The target is an AraC family transcriptional regulator.

Target sequence: MPGSIDKAPRHDEATGWSSTAISYQRGEADPPHHHVEGQLLFATRGVMLVQTESDRWVIPPQRALWLPPLHIHSYHLLSQTDLRAIYFSSSLIAECTSFTKSQQVHVITATPLVKELIAGLFSEEYARPSQRKIALLLLEILSEAPPLTMALPMPNDERLFSAARSLLVNQRWEASLSELAFMSAMSERTFSRLFMKDTGFSFRTWKQRARICASLDLLANGVPIKQVAYQLGFSCPAAFTAAFRCILGATPRDYVP

Starting binder: MGVLIEIIDRKGRRVLRLEFTSDGEVETYYYIKDKDGKPILKSSFIIDTETGKIRPNEETGVPVRKSHVKAALKVLLEFGYKKLVRRVLAS

Backbone model:
């Protein structure tokens, strides 16, 4: 029956890339899969839980993620998400000789330049030779960024992961380490040790970063800065701004649409 | 040609899909999800990108709905297909 929607990625053999824009509801997921294309992916709004073979991350909006060719990955959408994806053939990636770390996951900020370059691969404003240069420039920009520096890491241990995910989904910013340890059937000492081992952060530091990640989605949806601070449990907007600047190196106003 | 756009409304029920084909066409689909999340195709048409002419998607057996055409043109404008929209409106 016609009417089925196939979400499988594809690239255009004539150009070596393809462009996809997909909206997802909260709670939707793409199951684990892989494909021959390298994939540049970002959300204009929405928070994604991305999982590869060995790692899980929460990716806030305004971050662009490179998923290498043939890497197994899956997504779970923690909020309604407007996703942009560019798929690159292996031959096109190979033409960017400076992208020597193309087999590693990369995360970059989706700067205004990066966003406009991606938009250029959707519109008819540019002829194919120009769009090809846009695609190659995106790969070059990726090659200049260190791999995987700007995401919120998630625990590998399944009990820790379940507790951390529950905190994010239910916005339990007041939850203590004791509460999460109890939910995980662990002592506080074991929880703290494994949480640091798996994520590289103490639970307290990780939670602050998680609140800032959640703020990016709220800002992307047009929530006023003052209200964002209140919803995330900051004592005042100044406290929110300070934490935001500390973690992201920019002000909340820089992320307002 | 190598572009896929699939937009869902804020309530997650109405899905608009545009596929640019290698033959210079845009295949368009409008779905409504039922209470179980199953997509039900309600409208489909094909745009010839060179001429702007619209024709029913005969393989689907669904009609072309006026509201779907308007929604598709709006999305095309949002993604920068101004010339294509002009060609469609001139047809």
């Amino acid at each position: 029956m016609p009417g089925s929607i196939d979400k499988a990625p594809r690239h255009d053999e004539a150009t070596g890339w393809s462009s996809t824009a997909i909206s997802y509801q909260r709670g939707e997921a793409d199951p684990p899969h892989h494909h021959v294309e390298g994939q540049l992916l970002f959300a204009t709004r929405g928070v994604m839980l991305v999982q590869t073979e060995s790692d899980r991350w929460v990716i806030p909006p305004q971050r662009a993620l490179w998923l290498p060719p043939l890497h197994i990955h899956s997504y779970h959408l923690l909020s309604q998400t407007d996703l942009r994806a560019i798929y690159f053939s292996s031959s096109l990636i190979a033409e960017c000789t400076s992208f020597t770390k193309s087999q590693q996951v990369h995360v970059i900020t989706a700067t205004p330049l990066v966003k406009e370059l991606i938009a250029g691969l959707f519109s008819e404003e540019y002829a194919r030779p120009s769009q090809r240069k846009i695609a190659l420039l995106l790969l070059e920009i990726l090659s200049e960024a260190p791999p995987l520096t700007m995401a919120l890491p998630m625990p590998n241990d399944e009990r820790l992961f379940s507790a951390a995910r529950s905190l994010l989904v239910n916005q339990r910013w007041e939850a203590s380490l004791s509460e999460l340890a109890f939910m995980s059937a662990m002592s506080e000492r074991t929880f703290s040790r494994l949480f640091m081992k798996d994520t590289g952060f103490s639970f307290r530091t990780w939670k602050q970063r998680a609140r800032i990640c959640a703020s990016l989605d709220l800002l992307a949806n047009g929530v006023p800065i003052k209200q964002v601070a209140y919803q995330l449990g900051f004592s005042c907007p100044a406290a929110f701004t300070a934490a935001f600047r500390c973690i992201l190196g920019a002000t909340p106003r820089d992320y307002v649409p | 040609m190598g572009v896929l756009i699939e937009i869902i409304d804020r309530k997650g029920r109405r899905v608009l899909r545009l596929e640019f084909t290698s033959d210079g066409e845009v295949e368009t689909y409008y779905y409504i999800k039922d209470k179980d999340g199953k997509p039900i195709l309600k409208s489909s048409f094909i745009i010839d990108t060179e001429t702007g002419k619209i024709r029913p998607n005969e393989e689907t057996g669904v009609p072309v709905r006026k509201s779907h055409v308007k929604a598709a043109l709006k999305v095309l404008l949002e993604f920068g297909y101004k010339k294509l929209v002009r060609r469609v409106l001139a047809s």

Every structure here is a prediction, and every binding outcome is inferred from those structures rather than measured.

The first variant changes binder Leu4 to Tyr and Glu6 to Arg. Predicted binding is much weaker than for the starting design, which serves as the reference. Both original residues lie in the binder's first strand, whose backbone pairs with target Ser19, Ala21 and Ser23, while their side chains rest against target Thr20 and Ile22. The variant has no reliable placement, so neither edit can be singled out.

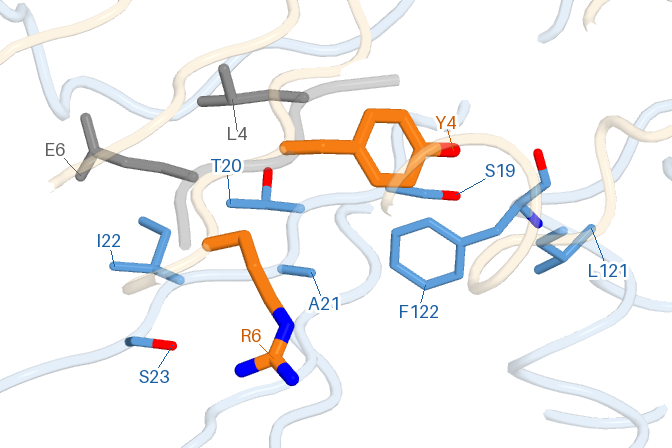
Leu4 to Tyr and Glu6 to Arg on the reference pose near target Ser19 to Ser23, with old side chains gray, new ones orange and target residues blue. Here and below, any dashes link polar atoms that lie close in one sampled model; some don't hold up in repeat predictions, and the text doesn't count them.

With Arg17 to Glu and Tyr81 to His, the modelled interaction gets far weaker. Binder Arg17, in the second strand, lies against target Ile5 and hydrogen-bonds to the backbone of target Asp6. Tyr81, in a binder loop, hydrogen-bonds to the backbone of target Phe122. Glutamate cannot ordinarily donate such a bond and histidine has less reach than tyrosine, but with the pose uncertain, either explanation is tentative.

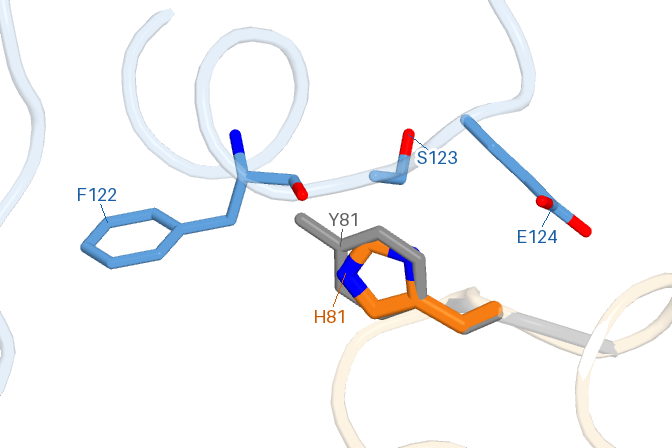
Tyr81 to His on the reference pose, beside target Phe122, Ser123 and Glu124.

Pro39 to Thr leaves predicted binding about the same. Neither residue makes lasting contact with the target from this position in the binder's fourth strand, and the edit is not kept.

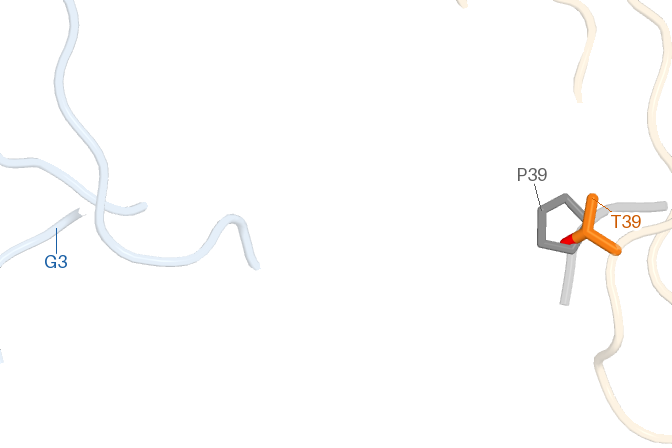
Pro39 to Thr, shown with target Gly3.

Pairing Arg17 to Glu with Tyr31 to Lys makes predicted binding much weaker. Binder Tyr31, in the third strand, covers target Gly3 and Ile5 and hydrogen-bonds to the Gly3 backbone. Both edits thus alter residues holding the target's N-terminus, which may explain why no convincing pose emerges.

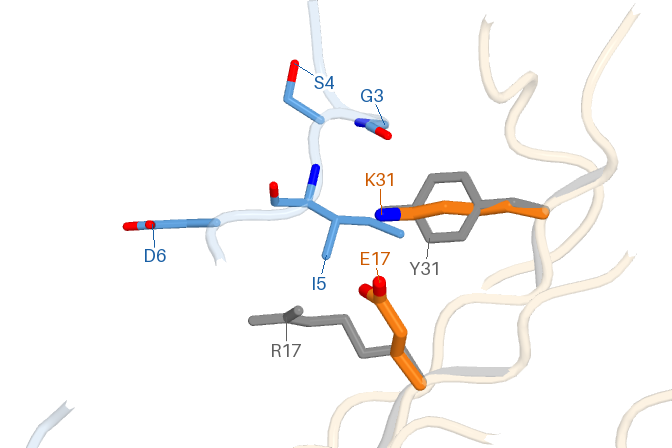
Tyr31 to Lys and Arg17 to Glu on the reference pose, near target Gly3 to Asp6.

Phe79 to Gln, on its own, weakens the modelled interaction sharply. From the binder's first helix, the ring sits against target Ala21, Arg84 and Phe122. Polar glutamine lacks that broad, flat, nonpolar face, and the loss of a dependable pose suggests that the ring is an anchor.

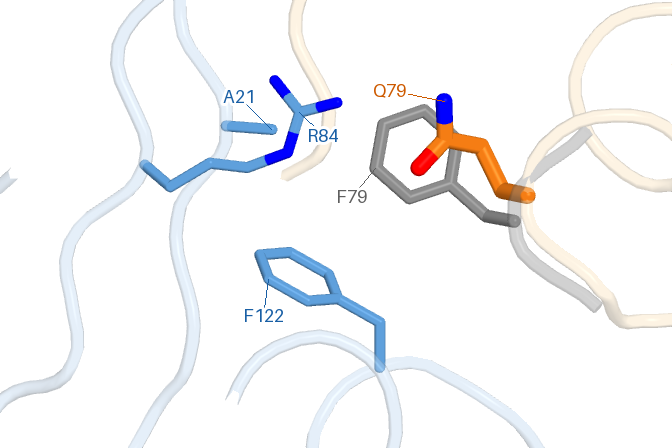
Phe79 to Gln on the reference pose, among target Ala21, Arg84 and Phe122.

Next come Glu6 to Asp and Leu84 to Glu, and predicted binding is far weaker. Aspartate shortens a side chain that touches target Ile22. Binder Leu84, in the second helix, offers a backbone hydrogen bond to target Glu124, so a glutamate here could bring like charges together. The complex is too uncertain to separate these possibilities.

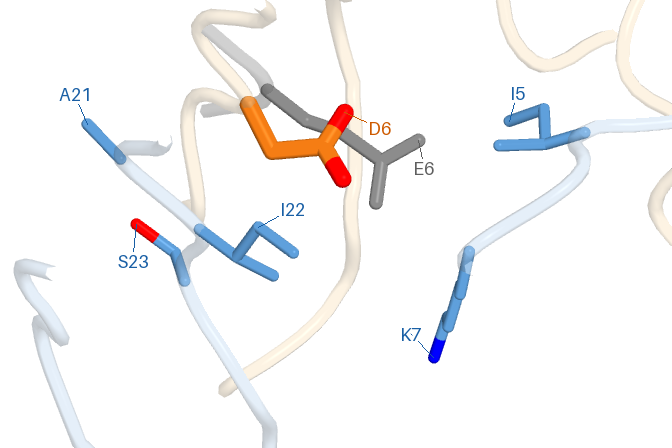
Glu6 to Asp on the reference pose, near target Ala21, Ile22 and Ser23.

When Leu4 to Tyr accompanies Leu41 to Ala, the modelled interaction gets much weaker. Binder Leu4 touches target Thr20, whereas Leu41, in the fourth strand, has no steady partner on the target. Trimming it might disturb the binder's own packing, but the variant gives no trustworthy pose from which to judge either edit.

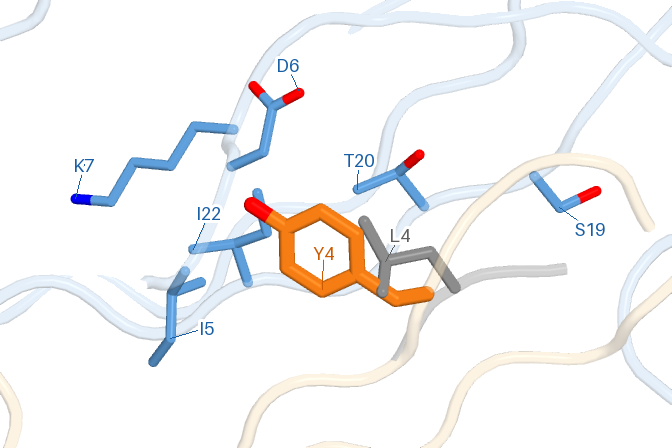
Leu4 to Tyr on the reference pose, near target Ser19, Thr20 and Ile22.

Phe20 to Arg with Lys33 to Ser gives far weaker predicted binding. Serine cannot keep the salt bridge from binder Lys33, in the third strand, to target Glu28. Binder Phe20, in the second strand, makes no regular target contact, though a charge there could unsettle the fold. The binder's placement is again unresolved.

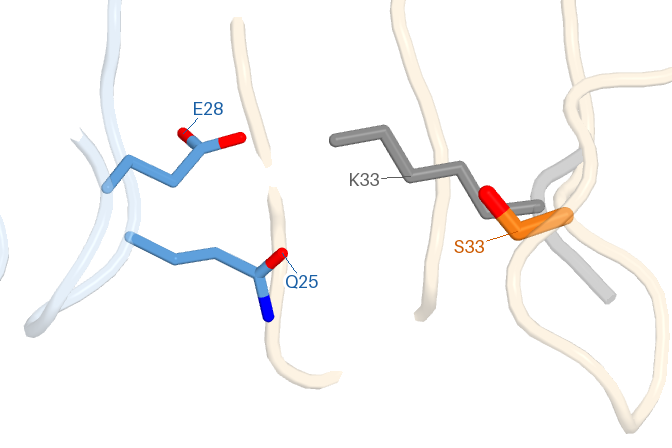
Lys33 to Ser on the reference pose, near target Gln25 and Glu28.

Changing Tyr81 to Arg makes predicted binding stronger, and this variant becomes the reference. Arginine keeps the hydrogen bond to the backbone of target Phe122 and still lies against Glu124, whose negative charge plausibly suits it. The tyrosine's packing against Phe122 and Ser123 goes, but the backbone of binder Gly80 gains hydrogen bonds to target Ser123 and Glu124. The Lys33 salt bridge also disappears, so it seems dispensable.

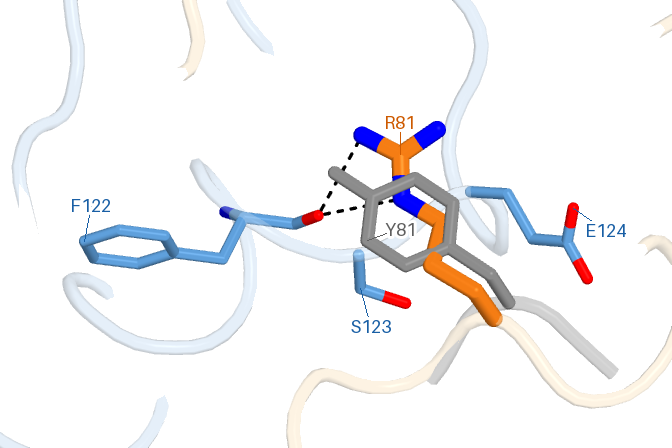
Tyr81 to Arg beside target Phe122, Ser123 and Glu124.

The modelled interaction gets stronger with Leu4 to Tyr and Ile8 to Ser, and both edits carry forward. Binder Tyr4 preserves the strand pairing, and its larger ring reaches target Ile22 as well as Thr20. Further along that strand, binder Ser8 trades packing against target Ser23 for a backbone hydrogen bond to it, while binder Ile5 gains contact with target Phe122. The credit cannot be divided, but Tyr4 evidently can fit: its earlier setbacks may reflect the accompanying edits or the older reference.

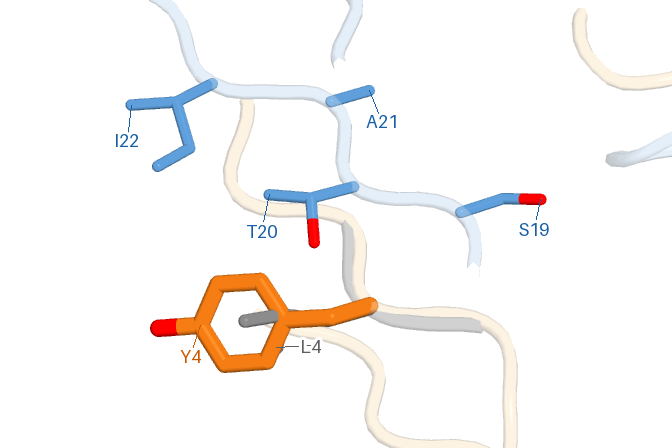
Leu4 to Tyr alongside target Ser19, Thr20, Ala21 and Ile22.

Gly2 to Lys and Glu6 to Lys together yield stronger predicted binding and a new reference. Both binder positions keep their strand pairing. Lys2 adds packing against target Asp12 and Ser18, plus a hydrogen bond from its backbone to Asp12, an acidic neighbour that may welcome the positive charge. Lys6 makes no new contact. Binder Met1 now touches target Phe122 and Gln131, while binder Ile5 lets go of Ala21 and Phe122. The contacts point toward Lys2, though neither edit is tested alone.

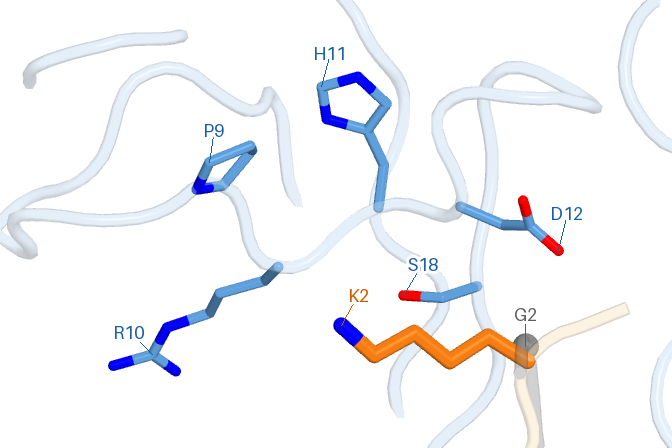
Gly2 to Lys near target Arg10, His11, Asp12 and Ser18.

After Arg81 to Met, predicted binding is much weaker, with no well-defined pose. Methionine is long and flexible, but it is uncharged and cannot donate a hydrogen bond to the backbone of target Phe122. Since tyrosine and arginine both make that bond, its loss is a likely cause.

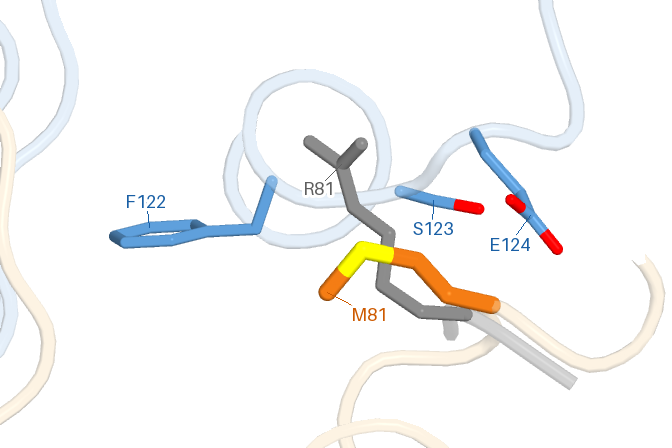
Arg81 to Met on the reference pose, beside target Phe122, Ser123 and Glu124.

Lys11 to Arg makes no appreciable difference to the modelled interaction. Either side chain only grazes target Gln25 from this binder loop. Binder Ile5 regains contact with target Ala21 and the backbone of binder Asp9 bonds to Gln25, but the reference stays as it is.

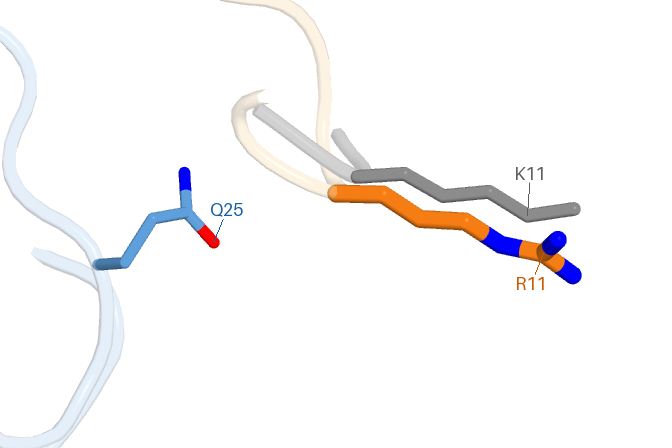
Lys11 to Arg near target Gln25.

For Arg81 to His with Lys82 to Thr, the modelled interaction gets far weaker. Binder His81 hydrogen-bonds to target Glu124 instead of the Phe122 backbone, and Thr82, in the second helix, loses the backbone bond that Lys82 made to Glu124. The pose shifts, costing binder Met1 its contacts with target Phe122 and Gln131, and Lys2 its bond to Asp12. Either edit could be responsible, but a donor at position 81 may need enough reach to find the right partner.

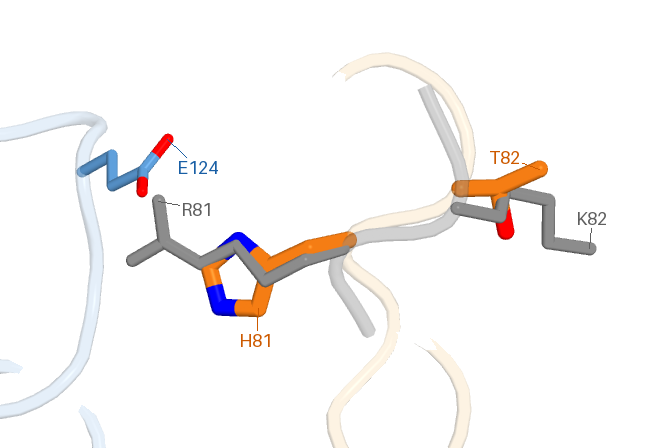
Arg81 to His and Lys82 to Thr near target Glu124, with the old binder laid onto the new pose.

Combining Phe79 to Leu with Arg81 to Phe leaves predicted binding much weaker and the pose in doubt. Leucine remains nonpolar but offers no ring to target Ala21, Arg84 and Phe122, while phenylalanine cannot hydrogen-bond to the Phe122 backbone. Both losses echo the single edits at these binder positions, though their shares are unknown.

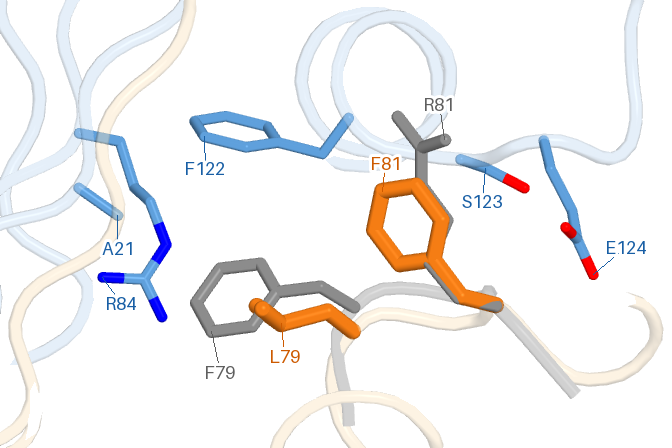
Phe79 to Leu and Arg81 to Phe on the reference pose, near target Ala21, Arg84 and Phe122 to Glu124.

The best design overall carries Gly2 to Lys, Leu4 to Tyr, Glu6 to Lys, Ile8 to Ser and Tyr81 to Arg. Its interface is modelled with confidence, and its predicted binding is far stronger than the starting design's.

Final binder: MKVYIKISDRKGRRVLRLEFTSDGEVETYYYIKDKDGKPILKSSFIIDTETGKIRPNEETGVPVRKSHVKAALKVLLEFGRKKLVRRVLAS

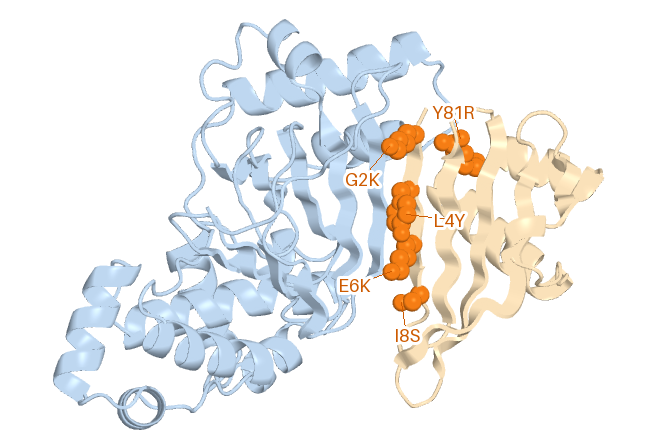
The final complex, with the target pale blue, the binder pale orange and side chains that differ from the start as orange spheres.

For this target, the predictions favor a binder strand that pairs with target Ser19, Ala21 and Ser23 through binder positions 2, 4 and 6. Lysines at 2 and 6, tyrosine at 4 and serine at 8 suit this strand, although each is supported only as part of a pair. Target Phe122 is met by nonpolar side chains from binder Met1, Val3 and Phe79, and the ring at 79 appears especially worth keeping.

At binder position 81, the models favor a long hydrogen-bond donor that reaches the Phe122 backbone, with arginine preferred over tyrosine. The backbone of binder residues 80 and 82 to 84 should stay placed to bond with target Glu124. The predictions argue against glutamine at 79 and nonpolar residues at 81 and, less firmly, against leucine at 79, histidine at 81 or an added negative charge near target Glu124.